Researcher: The target is a STAS/SEC14 domain-containing protein from Sphingomonadaceae. Its site spans loops and helices, facing helices 2 and 3 of a 79-residue minibinder.

Target sequence: MISITSDKSRSLLIAQMSGFFEPTDVQRFSDEKDAAVAAMGLGSGEYYMLVNTEGCVIQSQEVVATFMRVILQSPFRSRRLAVVRNDNLTRLQTRRILSVRDEAEMFASMTEAEQWLFDAPVERRVALG

Starting binder: MSEEEREEIEELLEAILEQLEEGKEEGEITEEEFKEYKELAKELMEISESPEELIRDLRQFLSMIKRFREYRREKKAAQ

This is the structural model for those sequences.
Amino acid sequence: MISITSDKSRSLLIAQMSGFFEPTDVQRFSDEKDAAVAAMGLGSGEYYMLVNTEGCVIQSQEVVATFMRVILQSPFRSRRLAVVRNDNLTRLQTRRILSVRDEAEMFASMTEAEQWLFDAPVERRVALG
Amino acid sequence: MSEEEREEIEELLEAILEQLEEGKEEGEITEEEFKEYKELAKELMEISESPEELIRDLRQFLSMIKRFREYRREKKAAQ
Repeated sequence: MISITSDKSRSLLIAQMSGFFEPTDVQRFSDEKDAAVAAMGLGSGEYYMLVNTEGCVIQSQEVVATFMRVILQSPFRSRRLAVVRNDNLTRLQTRRILSVRDEAEMFASMTEAEQWLFDAPVERRVALG
Repeated sequence: MSEEEREEIEELLEAILEQLEEGKEEGEITEEEFKEYKELAKELMEISESPEELIRDLRQFLSMIKRFREYRREKKAAQ
């Protein structure tokens, strides 16, 4: 099961993911995410993405590949992508999926993920010294 | 690491491999998935920070493989 909610005040999309997927579930999620970005009136690089994968299990190789493909092919790229994982096994599969983009990190909790998404990164600030 | 922990880890790895071999033989796991899931077991051994954590991770992996096989059996039966 995959669901998406929007928080327009923070330019944020939150996805909840659980269970086993098929490639068509992944494509549908990608289409719904793109539509949600557009509905917020935002473009590529103008929103944040938070994915909570608590309740996910191992996925088929085809599903992993489909996630990688939709990340590469989507016309809308988030400014940052945070994925919440709470176990090493699914963290390993997630690392493979996220290898296709930068500005993507994994966290053990929603709190840590939100903190990273909205912290001002040192690298984006002009060096002060 | 205790001898008991080492024995449990070995037993879990054997059980995982058995599940993967049976799943492949029964058509529930593809050849590519078999290879990939064996690599995941190896990676778990590399990233786990303690014997206790590794045992927990392997138990979870064994459980998830059994659930994956059941999901695949149910999907095949529905086709």

Modeller: All structures and binding outcomes here are computational estimates, and none has been measured. Each variant is compared with the baseline, the best design so far, and only improvements carry forward.

Researcher: Binder Tyr37, in helix 2, touches target Ile58 and hydrogen-bonds to the Gln59 backbone. Binder Arg67, in helix 3, meets target Phe20. Is binding impaired by Y37F with R67Q?

Modeller: No, it's predicted to be preserved. Both replacements keep their packing partners, so the lost hydrogen bond seems dispensable.

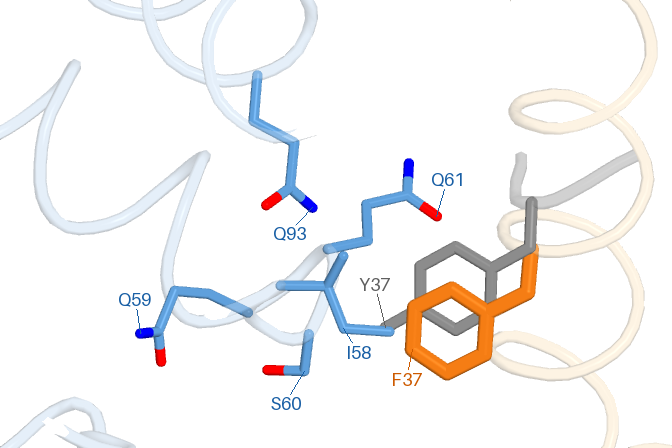
Y37F near target Ile58 and Gln59, with the old side chain gray, the new one orange and target residues blue. Only one of the repeated predictions is pictured each time, with dashes for its possible hydrogen bonds; the discussion ignores those that don't recur across predictions.

Researcher: Binder Glu32 and Ile65 graze target Gln61 and Ile58 respectively, while binder Ile47 rests against target Asn88 and Leu92. Do E32L, I47L and I65D reduce affinity?

Modeller: Yes, they reduce predicted affinity. Leu32 packs against Gln61 and Leu47 keeps its partners, but binder Phe61 loses target Ile58, and binder Lys75 its salt bridge to target Glu22. Placing a charge beside nonpolar Ile58 may be responsible.

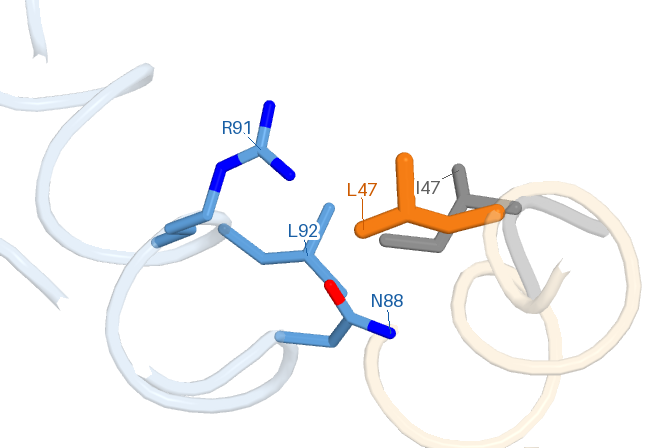
I47L beside target Asn88 and Leu92.

Researcher: Binder Glu33 touches target Ser60, Glu43 meets target Leu92 and pairs with Arg96, and Phe61 covers target Ile58 and Leu89. Do E33L, E43R and F61S leave affinity intact?

Modeller: No, predicted affinity drops sharply, and no reliable bound arrangement emerges. Removing an aromatic ring and putting positive charge near Arg96 could both hurt.

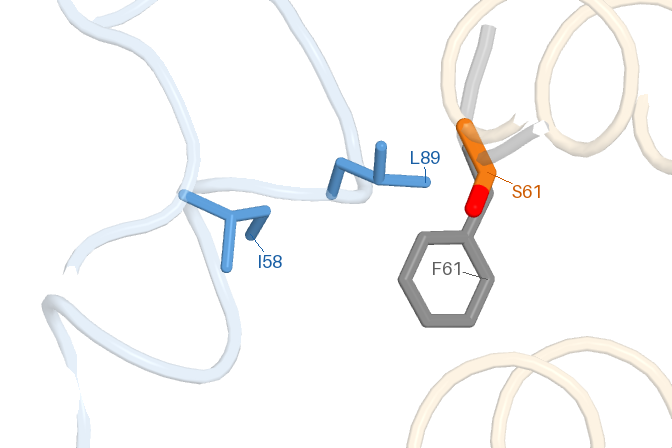
F61S with target Ile58 and Leu89.

Researcher: In helix 2, Glu36 touches target Gln61 and forms a salt bridge with Arg96, while Ile47 meets target Asn88 and Leu92. With E36M and I47V, is binding tightened or loosened?

Modeller: Tightened, by the look of the prediction, so this becomes the baseline. Both keep their packing partners, though the bridge goes. Methionine's flexible nonpolar chain or valine's smaller size may fit better, but their effects can't be separated.

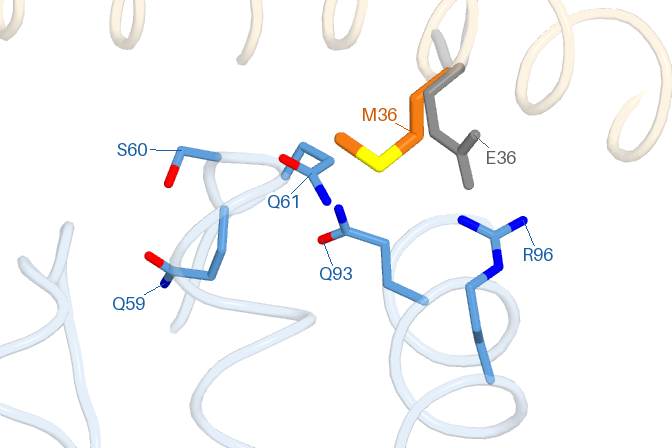
E36M near target Gln61 and Arg96.

Researcher: In helix 3, Asp57 hydrogen-bonds to target Asn88, and Arg67 lies against target Phe20. Is binding impaired by D57I with R67T?

Modeller: Yes, severely impaired in the model. Thr67 keeps Phe20, but Ile57 shifts to target Leu89. Binder Val47 and Gln60 lose target Leu92 and Asp87 respectively. The missing hydrogen bond may have helped position this end.

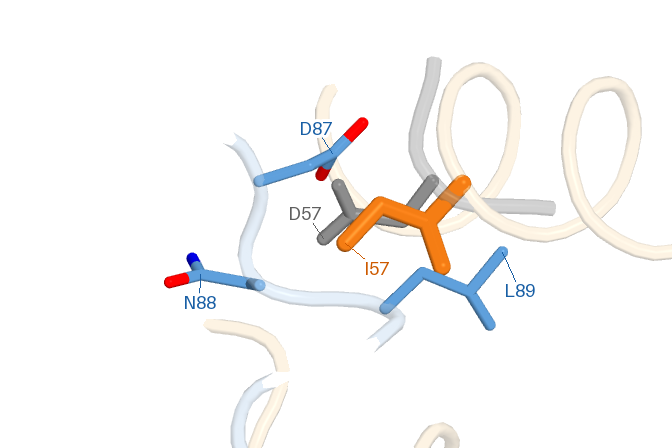
D57I with target Asp87, Asn88 and Leu89.

Researcher: Binder Tyr37 engages target Ile58 and Gln59, and Phe68 contacts target Phe20 and Ser60. Do Y37R and F68L reduce affinity?

Modeller: Yes, computed affinity falls greatly, with no dependable placement of the binder. Arginine probably suits Ile58 poorly, and leucine may cover less surface than the ring.

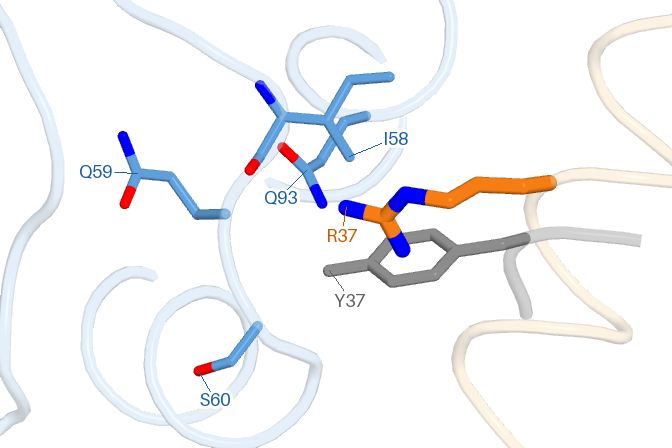
Y37R near target Ile58 and Gln59.

Researcher: Binder Glu32 now rests on target Gln61, and Met64, in helix 3, touches target Val57, Ile58, Leu89 and Thr90. Do E32D and M64Q leave affinity intact?

Modeller: No, predicted affinity actually increases, and both carry forward. Asp32 only brushes Gln61. Gln64 keeps Val57 and Ile58 and hydrogen-bonds to the Ile58 backbone, while binder Glu43 gains a salt bridge to target Arg95. Satisfying a loop's backbone plausibly outweighs the lost packing.

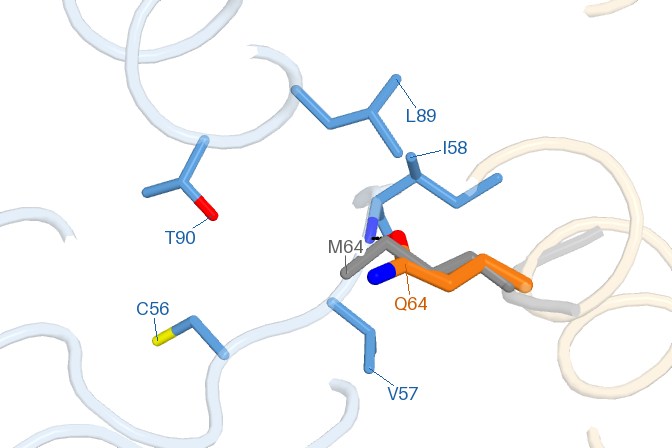
M64Q among target Val57, Ile58, Leu89 and Thr90.

Researcher: Binder Asp32 skims target Gln61, and Asp57 bonds to target Asn88. With D32Y and D57E, is binding tightened or loosened?

Modeller: Loosened greatly, as modelled. Tyr32 packs against Gln61 and Glu57 keeps the hydrogen bond, but binder Val47 and Gln60 lose target Leu92 and Leu89 respectively. The larger side chains may nudge the helices out of place.

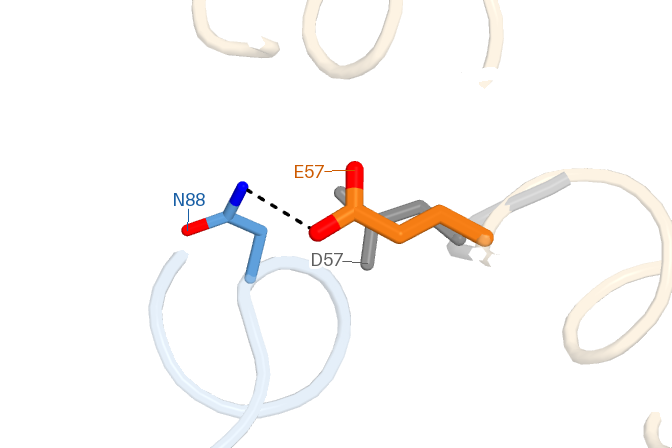
D57E beside target Asn88.

Researcher: Binder Tyr37 meets target Ile58 and Gln59, while Phe61 spans target Ile58 and Leu89. Is binding impaired by Y37N with F61H?

Modeller: Yes, predicted binding is impaired. Asn37 hardly reaches Ile58, and His61 keeps only Leu89. The bridge to target Arg95 and binder Val47's contact with target Leu92 also go. Ile58 probably needs nonpolar cover.

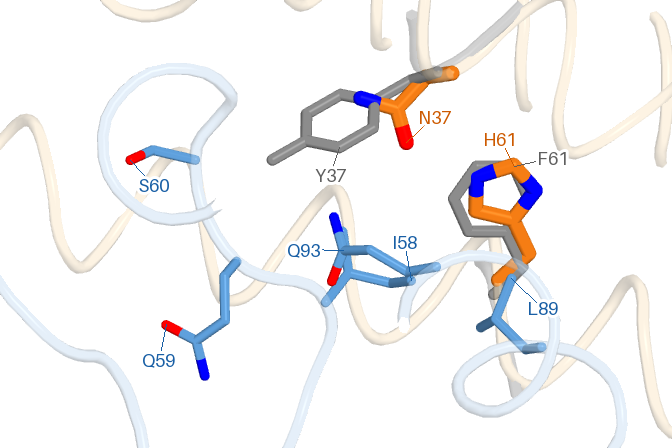
Y37N and F61H around target Ile58 and Leu89.

Researcher: Binder Val47 sits against target Asn88 and Leu92, and Phe68 against target Phe20 and Ser60. Do V47W and F68I reduce affinity?

Modeller: Yes, the expected reduction is large. Trp47 trades Leu92 for target Arg91, and Ile68 trades Ser60 for target Ile58. Binder Arg67 and Lys75 lose target Phe20 and Glu22 respectively. Tryptophan's bulk or isoleucine's branching may spoil the fit.

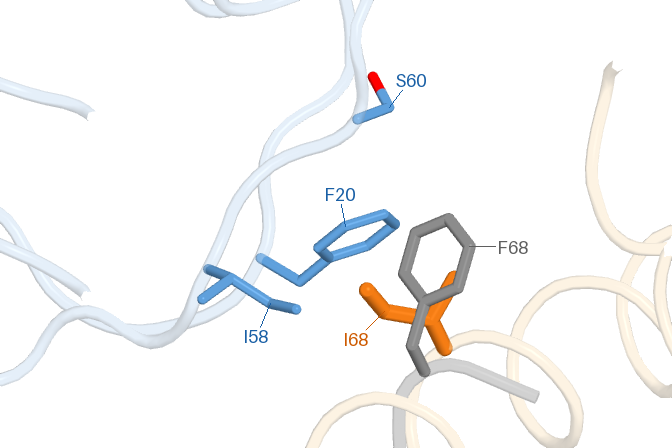
F68I with target Phe20, Ile58 and Ser60.

Researcher: Binder Asp32 grazes target Gln61, and Lys75, late in helix 3, touches target Glu22. Do D32T and K75Y leave affinity intact?

Modeller: Yes, predicted affinity is intact. Thr32 packs against Gln61 and Tyr75 against Glu22, suggesting neither position needs its charge.

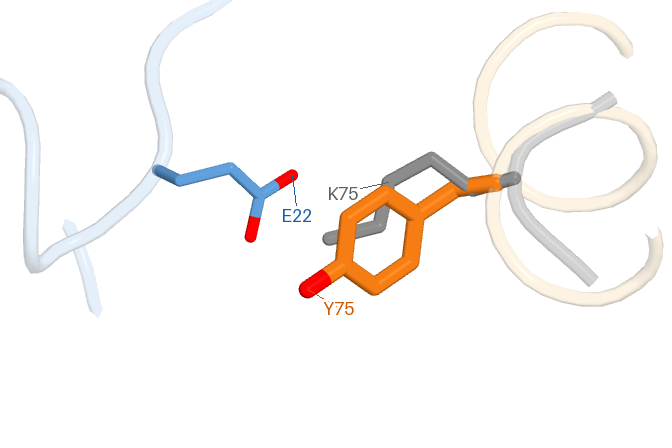
K75Y beside target Glu22.

Researcher: Binder Glu33 touches target Ser60 and Gln61, Ile65 just reaches target Ile58, and binder Glu70 has no lasting contact. With E33D, I65L and E70A, is binding tightened or loosened?

Modeller: Tightened, according to the prediction, giving a new baseline. Asp33 keeps Ser60 and hydrogen-bonds to the Gln61 backbone, Leu65 settles onto Ile58, and Ala70 stays uninvolved. Binder Leu40 gains target Gln93, and Glu43's bridge moves from target Arg95 to Arg96. The backbone bond and fuller nonpolar packing may both contribute.

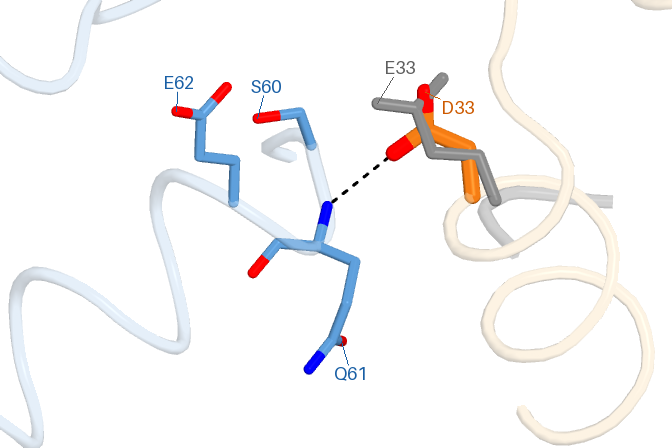
E33D beside target Ser60 and Gln61.

Researcher: Binder Leu17, in helix 1, has no steady target contact, while Arg67 meets target Phe20. Is binding impaired by L17M with R67Q?

Modeller: No, modelled binding is preserved. Met17 gains no partner and Gln67 keeps Phe20, so that contact apparently needs no charge.

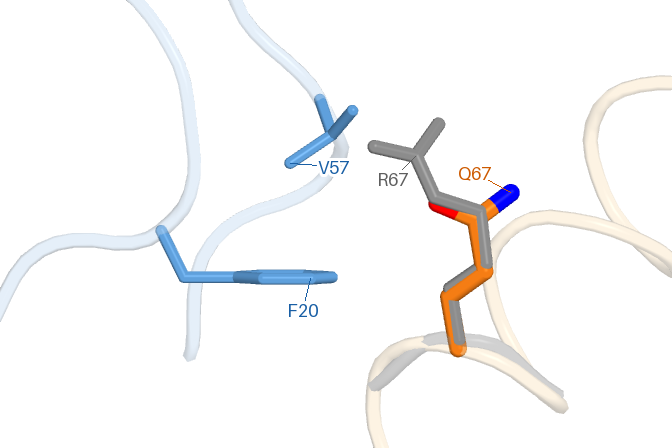
R67Q near target Phe20 and Val57.

Researcher: Binder Asp33 and Tyr37 bond to the target backbone at Gln61 and Gln59, and Phe68 touches target Phe20 and Ser60. Do D33N, Y37E and F68I reduce affinity?

Modeller: Yes, predicted affinity falls steeply. Both bonds vanish: Asn33 merely touches Gln61, Glu37 skims target Ile58 and Gln61, and Ile68 meets Phe20 and Ile58. Binder Asp32, Met36 and Leu40 lose contacts too, suggesting helix 2 is less well seated.

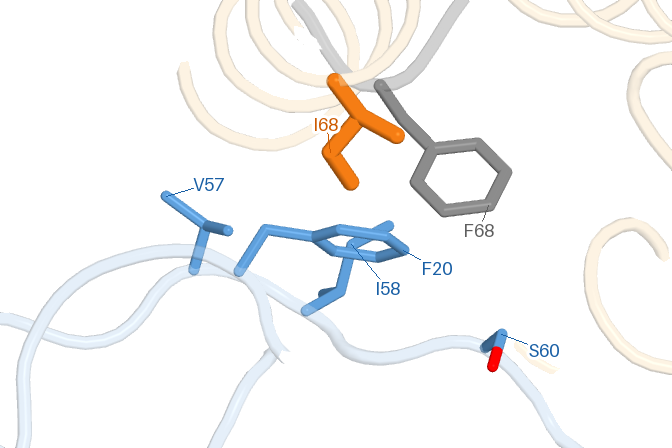
F68I among target Phe20, Val57, Ile58 and Ser60.

Researcher: Binder Tyr37 engages target Ile58 and Gln59, while Tyr71 touches target Phe20 and hydrogen-bonds to Glu22. Do Y37F and Y71S leave affinity intact?

Modeller: Yes, computed affinity holds. Phe37 packs against Ile58 and Gln59, and Ser71 against Phe20. Both hydrogen bonds seem expendable, though binder Lys75's regained salt bridge to target Glu22 may compensate.

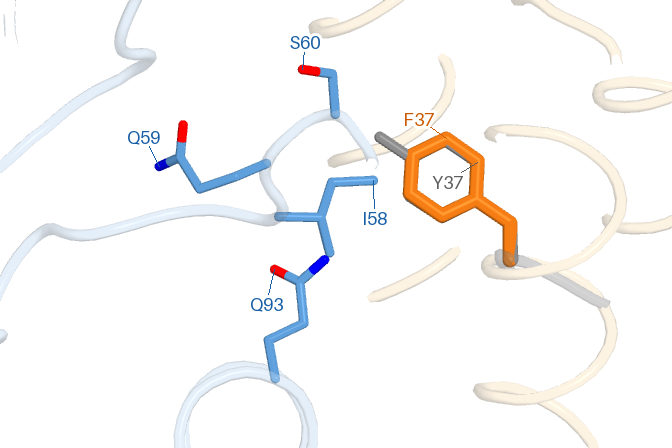
Y37F beside target Ile58 and Gln59.

Researcher: Binder Glu49, in a loop, and Lys76, in helix 3, lack stable target contacts. With E49K and K76M, is binding tightened or loosened?

Modeller: Seemingly neither, in the model. The replacements also find no partners, which probably explains it.

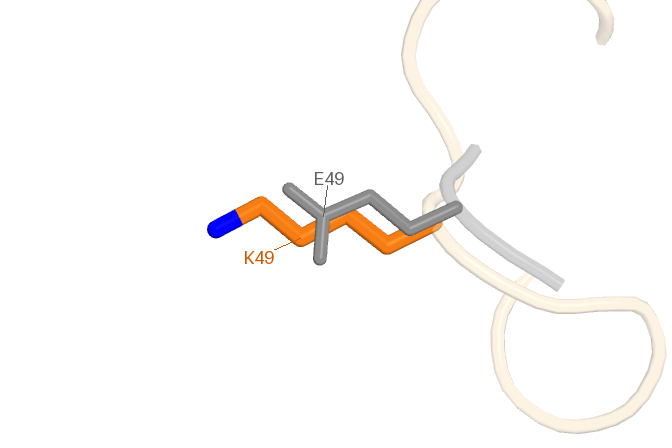
E49K, with no target residue close enough to draw.

Researcher: Binder Asp33 engages target Ser60 and Gln61, Glu43 target Leu92 and Arg96, and Tyr71 target Phe20 and Glu22. Is binding impaired by D33L, E43A and Y71D?

Modeller: Yes, the predicted impairment is severe, leaving no trustworthy complex to inspect. Leucine's side chain can't hydrogen-bond, alanine can't form a salt bridge, and Asp71 might repel Glu22. Any could contribute.

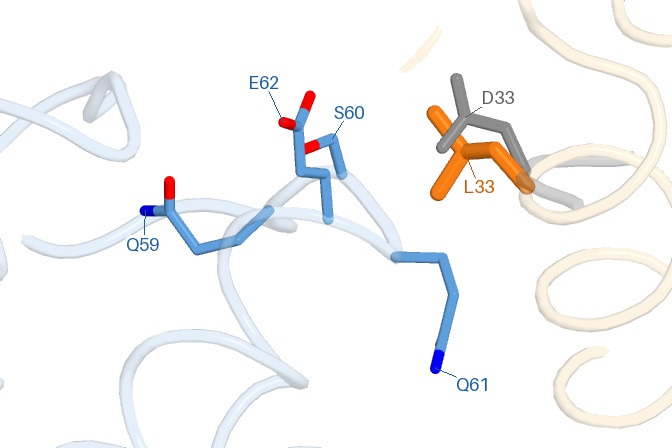
D33L laid onto the earlier design's pose, near target Ser60 and Gln61.

Researcher: Binder Asp33 bonds to target Gln61, and Val47 touches target Asn88 and Leu92. Do D33P and V47L reduce affinity?

Modeller: Yes, they greatly reduce expected affinity. Pro33 has no steady partner and Leu47 keeps only Leu92. Binder Asp32 and Met36 lose contacts, and Tyr37 its hydrogen bond. Proline may distort this stretch of helix 2.

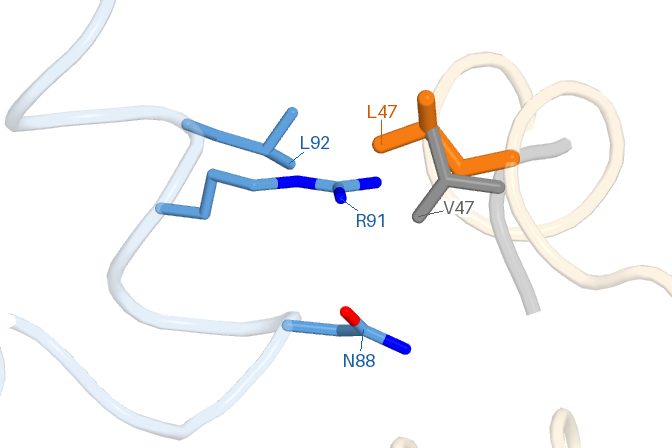
V47L near target Asn88 and Leu92.

Researcher: Which design comes out best?

Modeller: The one combining E32D, E33D, E36M, I47V, M64Q, I65L and E70A. It is predicted to bind far better than the start, with a confidently modelled interface.

Final binder: MSEEEREEIEELLEAILEQLEEGKEEGEITEDDFKMYKELAKELMEVSESPEELIRDLRQFLSQLKRFRAYRREKKAAQ

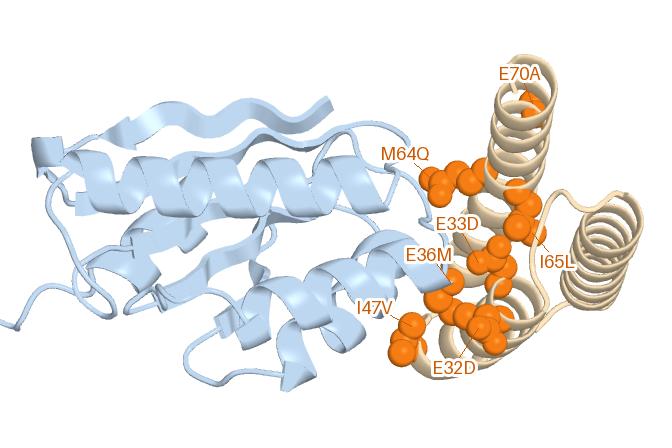
The final complex, with the target pale blue, the binder pale orange and side chains that differ from the start as orange spheres.

Researcher: What does this target want from a binder?

Modeller: The predictions favor nonpolar cover for target Ile58, Leu89 and Leu92: aromatic rings at binder positions 37 and 61, leucines at 40, 44 and 65, and a small valine at 47. Binder Phe68 covers target Phe20, and Met36 lies against target Ser60 and Gln61. They also favor polar side chains of suitable reach, with binder Asp33 and Gln64 bonding to the target's loop backbone, Asp57 to target Asn88, and Glu43 pairing with target Arg96.

Binder positions 67 and 75 and the Tyr37 hydroxyl look adaptable. Because mutations come in groups, individual blame is uncertain, but the predictions argue against replacing the rings at 37, 61 or 68 with polar or smaller side chains, enlarging 47, putting charge at 65, or giving up the aspartates at 33 and 57.